The target is a flagellar FlbD family protein from Terriglobia.

Target sequence: MIRLTRLNHASLVLNSDLIEHIDVTPDTVITLTTGQILRVRESADQVIQGIVDFRRKIFGPVESCRVCGEDPDQEVELPSSSISEEPGRID

Starting antibody Fv, numbered sequentially along each chain: VH: EVQLVQSGAEVKKPGASVKVSCKASGYTFTDAIISWVRQAPGQRLEWMGYIHADDGDTKYNEKFTGRVTITRDTSASTAYMELSSLRSEDTAVYYCARTDHRKGKRPNPGFDYWGQGTLVTVSS VL: DIQMTQSPSSLSASVGDRVTITCRASQDIDYALNWYQQKPGKAPKLLLYYADDLESGVPSRFSGSGSGTDYTLTISSLQPEDFATYFCQQFFGTPWTFGGGTKVEIK

All structures and effects described here come from computation, and none was measured by experiment.

## Mutant 1

Q: What is predicted to happen to binding when the antibody carries light Y31→G/F92→P/G93→S?

A: Binding probably deteriorates, so the starting design remains the working design. Light Y31 rests against target L7 and N8, while light F92 touches target R39 and hydrogen-bonds to it through the backbone. The mutant has no reliable pose. Glycine removes a ring and proline constrains the backbone, so either could contribute.

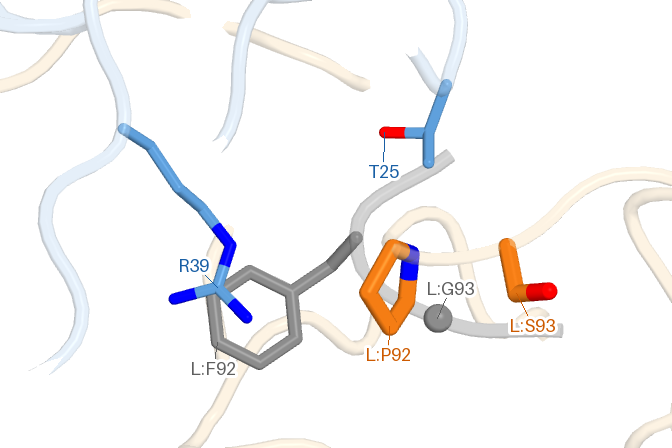
Light F92→P/G93→S near target T25 and R39, with old side chains gray, new ones orange and target residues blue. The close-ups each come from a single predicted structure, whose polar contacts are dashed; the text follows the consensus of the predictions, so the two can differ.

## Mutant 2

Q: Is heavy P107→N predicted to be a gain-of-affinity change?

A: Yes, predicted affinity improves, and this becomes the working design. In CDR-H3, proline only leans on target S43. Asparagine lies against target D27 and R41 and hydrogen-bonds to T28 and the backbone of R41 and E42. Its amide can both donate and accept hydrogen bonds, which likely suits this exposed backbone. Light Y50 also gains a hydrogen bond to target D27.

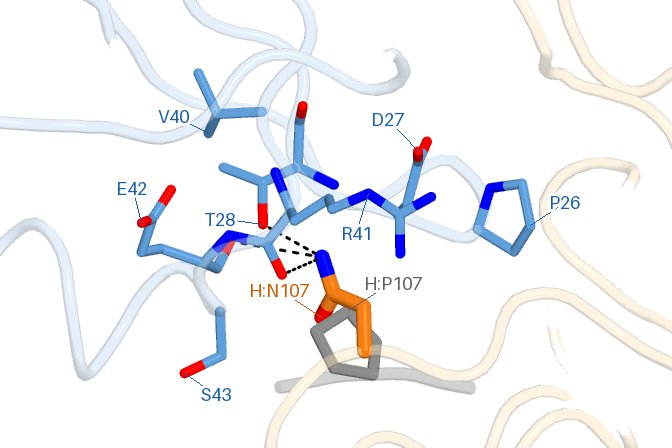
Heavy P107→N among target P26 to T28 and V40 to S43.

## Mutant 3

Q: How should light Y31→L/Y50→R/D53→S rank against the working design in predicted binding?

A: Far below it. The two tyrosines cover target L7 and its surroundings, and light D53 forms a salt bridge with target R41. No dependable pose emerges for the mutant. Removing that acid while bringing an arginine toward target R41 may be costly, though no change is tested alone.

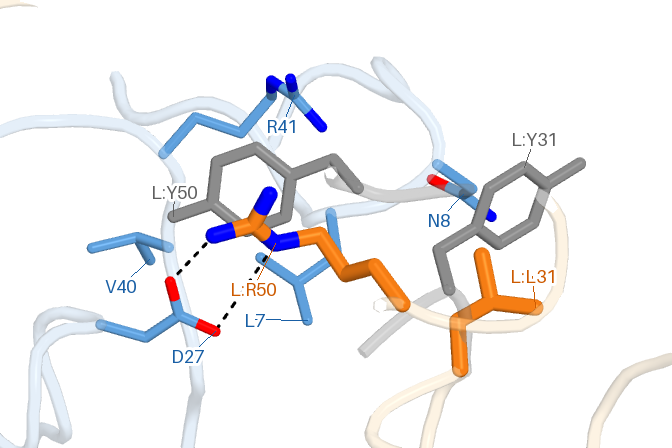
Light Y31→L/Y50→R near target L7, N8, D27 and R41.

## Mutant 4

Q: What does heavy R106→W do to modelled binding?

A: It greatly enhances predicted binding and is carried forward. Arginine forms a salt bridge with target E42, whereas tryptophan lies against both R41 and E42. A broad, neutral ring may suit these long side chains better than a positive charge beside target R41. Next door, heavy K105 gains a backbone hydrogen bond with target S43 and contact with Q46.

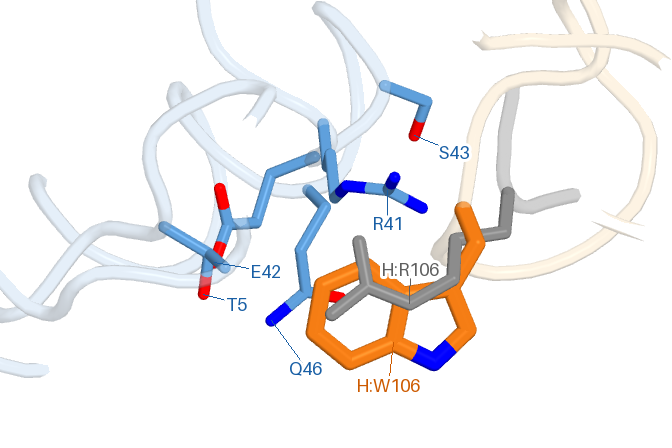
Heavy R106→W beside target R41, E42 and S43.

## Mutant 5

Q: Is heavy D100→Y/K103→Y with light F92→I expected to bind more tightly than the working design?

A: No, predicted binding is essentially unchanged, and the changes are not kept. Neither heavy position touches the target consistently, before or after. Light I92 preserves the backbone hydrogen bond to target R39 and adds packing there, but heavy N107 and light F91 each give up some contact.

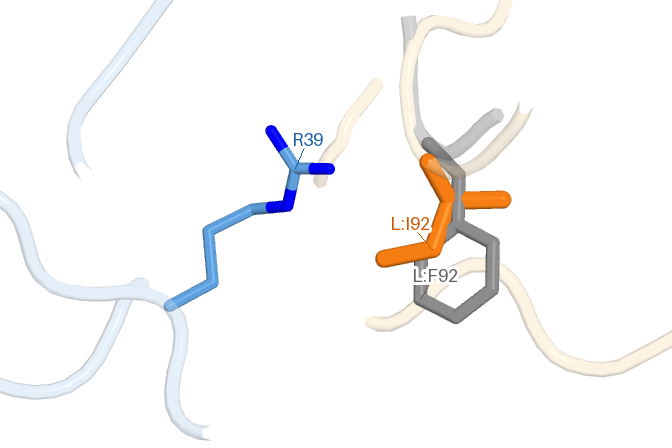
Light F92→I next to target R39.

## Mutant 6

Q: What happens to predicted binding when the antibody carries heavy I33→L?

A: It probably stays level, so I33 remains. Both residues sit against target P26, suggesting that this CDR-H1 position accepts either branching pattern in a nonpolar side chain of this size.

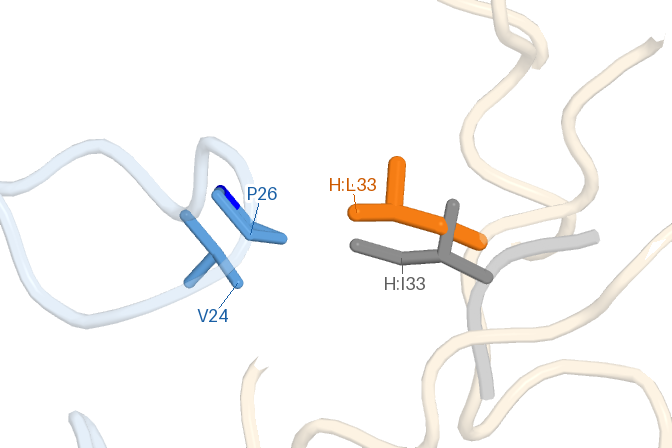
Heavy I33→L near target V24 and P26.

## Mutant 7

Q: Does heavy K105→G/W106→G/N107→E bring a predicted gain in affinity?

A: No, predicted affinity falls sharply. Neither glycine holds a steady contact, and heavy E107 merely rests on target S43, with the asparagine's hydrogen bonds gone. A charged glutamate cannot donate as an amide does and may be unwelcome near target D27, although the three changes cannot be separated.

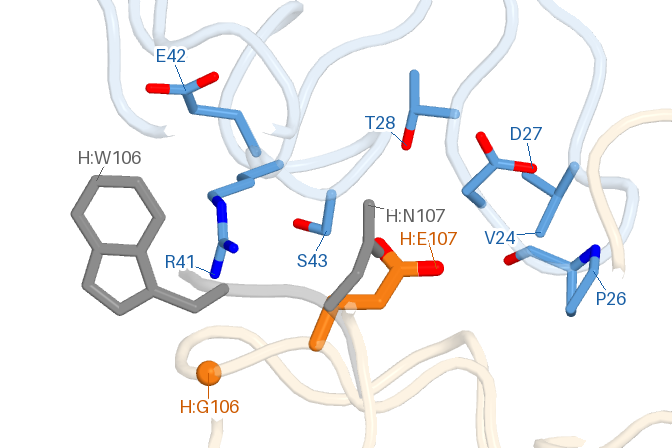
Heavy W106→G/N107→E near target D27, T28 and R41 to S43.

## Mutant 8

Q: Where should heavy W106→R/N107→P with light F92→R rank in predicted binding?

A: Far below the working design, and without a trustworthy pose. The heavy changes undo both earlier gains along target R41 and E42. Light R92 also puts a positive charge near target R39, which might add to the loss.

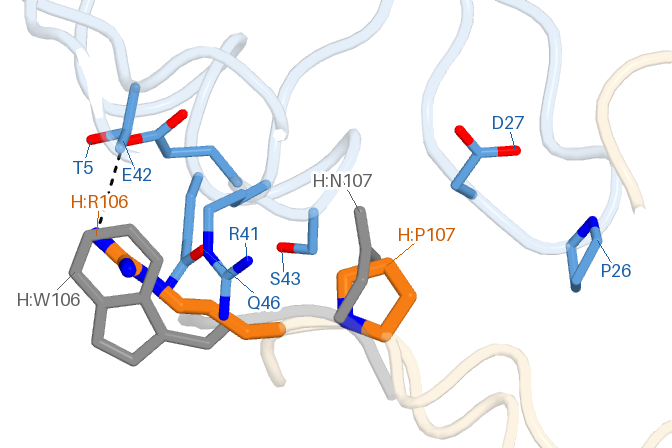
Heavy W106→R/N107→P near target D27 and R41 to S43.

## Mutant 9

Q: What does heavy P109→R with light F91→H/W96→V do to modelled binding?

A: It severely impairs predicted binding. In CDR-L3, light F91 and W96 together cover target T25, P26 and D27. Light H91 hydrogen-bonds to target D27 but loses P26 and R39, while light V96 and heavy R109 make no lasting contact. Losing aromatic cover over this target loop is one plausible cause.

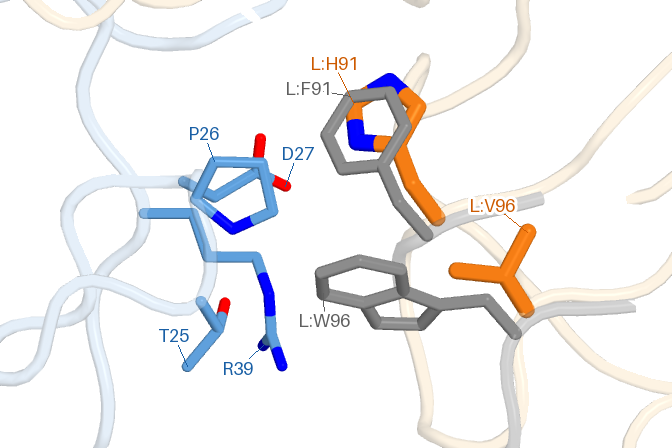
Light F91→H/W96→V around target T25, P26, D27 and R39.

## Mutant 10

Q: Is heavy H101→L with light A32→D/D52→T expected to bind more tightly than the working design?

A: No; predicted binding is weaker. Light T52 hydrogen-bonds to target H9, and light D32 forms a salt bridge with target R39 but sits close to the like-charged D27. Heavy L101 only grazes target V24, where histidine packed, and heavy H52 and I33 lose hold of target V24 and P26. These costs seem to outweigh the new bonds.

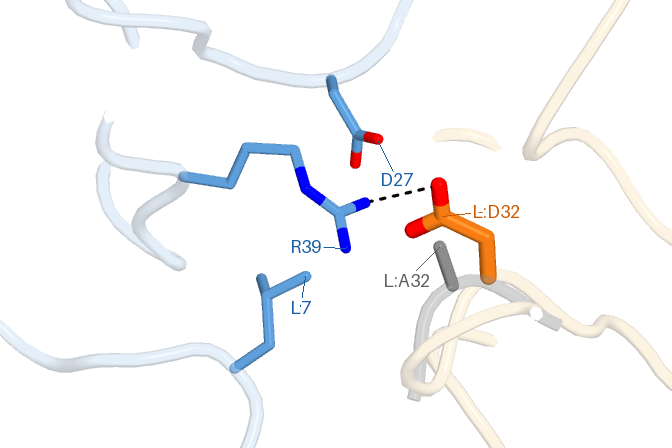
Light A32→D near target L7, D27 and R39.

## Mutant 11

Q: What happens to predicted binding with light D52→T alone?

A: It probably stays level, and D52 is retained. The aspartate only brushes target H9 and R41, and threonine makes no steady contact here. This points to the other two changes as the likelier source of mutant 10's decline.

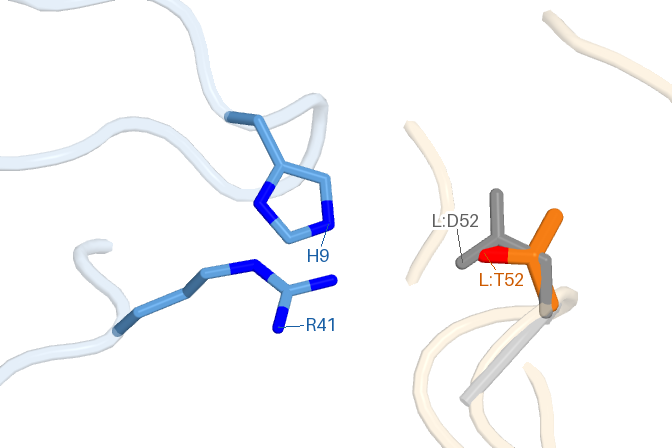
Light D52→T near target H9 and R41.

## Mutant 12

Q: Is heavy P109→R, on its own, predicted to raise affinity?

A: No, predicted affinity drops steeply, and the pose becomes uncertain. Proline only skims target P26 and D27, so its contacts do not explain the result. It may shape CDR-H3 or fit a space too tight for arginine. This change could also account for much of mutant 9's loss.

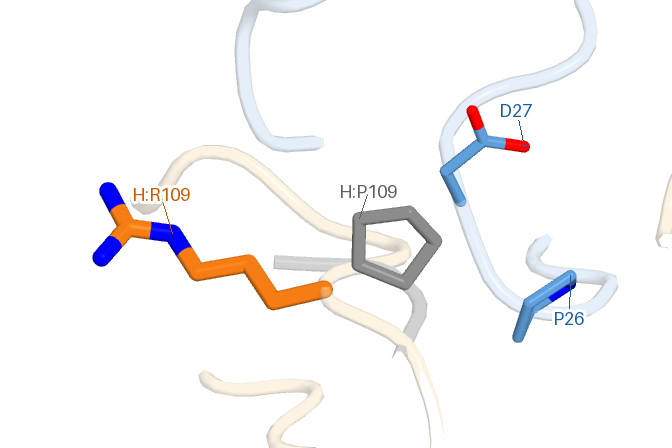
Heavy P109→R near target P26 and D27, with the mutant laid onto the working design's pose.

## Mutant 13

Q: How should light F91→Y rank against the working design in predicted binding?

A: Far below it. The ring still meets target P26 and D27 and gains a hydrogen bond to D27, but its contacts with R39 disappear. Light Y50 loses its own bond to target D27, and heavy N107 loses its bond to the target V40 backbone. The added hydroxyl seems to upset an existing network. Histidine also bonded to target D27 and lost R39, suggesting a preference for a nonpolar ring.

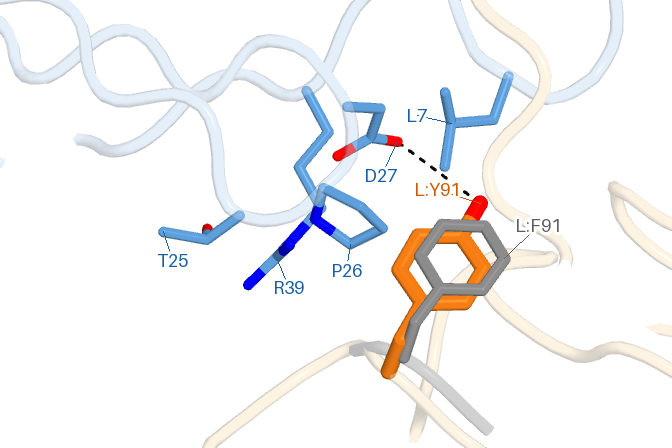
Light F91→Y among target P26, D27 and R39.

## Mutant 14

Q: What does heavy D100→Y/G104→I with light F92→I do to modelled binding?

A: It enhances predicted binding, and all three changes enter the working design. Heavy Y100 makes no steady contact, heavy I104 keeps glycine's backbone hydrogen bond to target S43, and light I92 adds packing on target R39. Heavy R102 now forms a salt bridge with target D45, and the heavy K103 backbone bonds to D45 too. Isoleucine at 104 may steady the loop, but mutant 5, which shares the other two changes, also alters K103 and so does not isolate it.

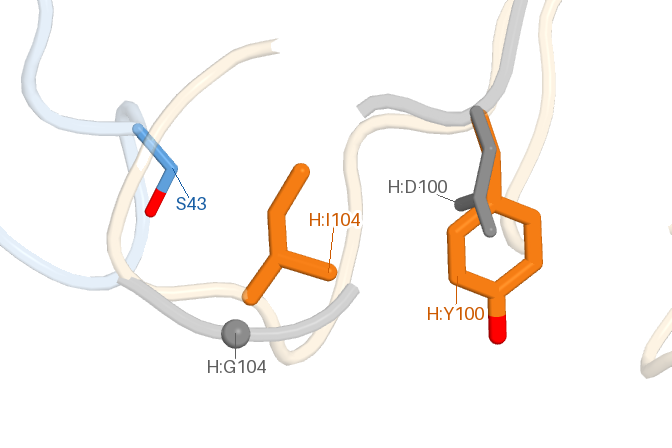
Heavy D100→Y/G104→I, with target S43.

## Mutant 15

Q: Is heavy P109→I expected to bind more tightly than the working design?

A: No; predicted binding is much weaker, with no reliable pose, so proline stays. Its faint contact with target P26 and D27 again explains little. Since both a charged and a nonpolar replacement fare badly, the proline's compact ring or backbone restraint probably matters.

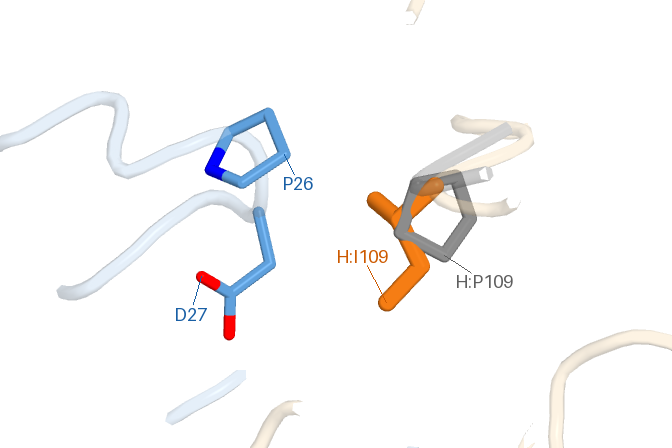
Heavy P109→I near target P26 and D27.

## What the target wants

The best design is mutant 14, carrying heavy D100→Y/G104→I/R106→W/P107→N and light F92→I. Its interface is modelled with confidence, and its predicted binding is far better than at the start.

Final sequence: VH: EVQLVQSGAEVKKPGASVKVSCKASGYTFTDAIISWVRQAPGQRLEWMGYIHADDGDTKYNEKFTGRVTITRDTSASTAYMELSSLRSEDTAVYYCARTYHRKIKWNNPGFDYWGQGTLVTVSS VL: DIQMTQSPSSLSASVGDRVTITCRASQDIDYALNWYQQKPGKAPKLLLYYADDLESGVPSRFSGSGSGTDYTLTISSLQPEDFATYFCQQFIGTPWTFGGGTKVEIK

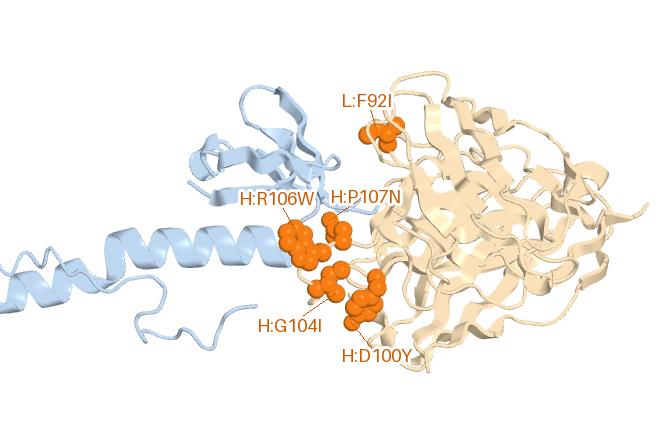
The final complex, with the target pale blue, the antibody pale orange and side chains that differ from the start as orange spheres.

The predictions favor a CDR-H3 that follows target R41 to Q46, with a small amide at heavy 107 to bond to the target's backbone and T28, and a large aromatic at heavy 106 over R41 and E42. Backbone bonds from heavy 103 to 105 and the salt bridge from heavy R102 to target D45 extend this contact.

They also favor covering target V24 to D27 with rings and nonpolar groups: light F91 and W96, heavy H52 and H101, and isoleucine or leucine at heavy 33. Light 92 accepts phenylalanine or isoleucine beside target R39. Light Y31 and Y50 over target L7, and light D53 opposite target R41, appear worth keeping, though they are only changed in combination.

The predictions argue against replacing heavy P109, placing a polar ring at light 91 or stripping the side chains from heavy 105 and 106 along with the amide at 107. They also suggest caution with acids near target D27 and bases near target R39 or R41, since a new salt bridge or hydrogen bond may not repay the contacts it disturbs.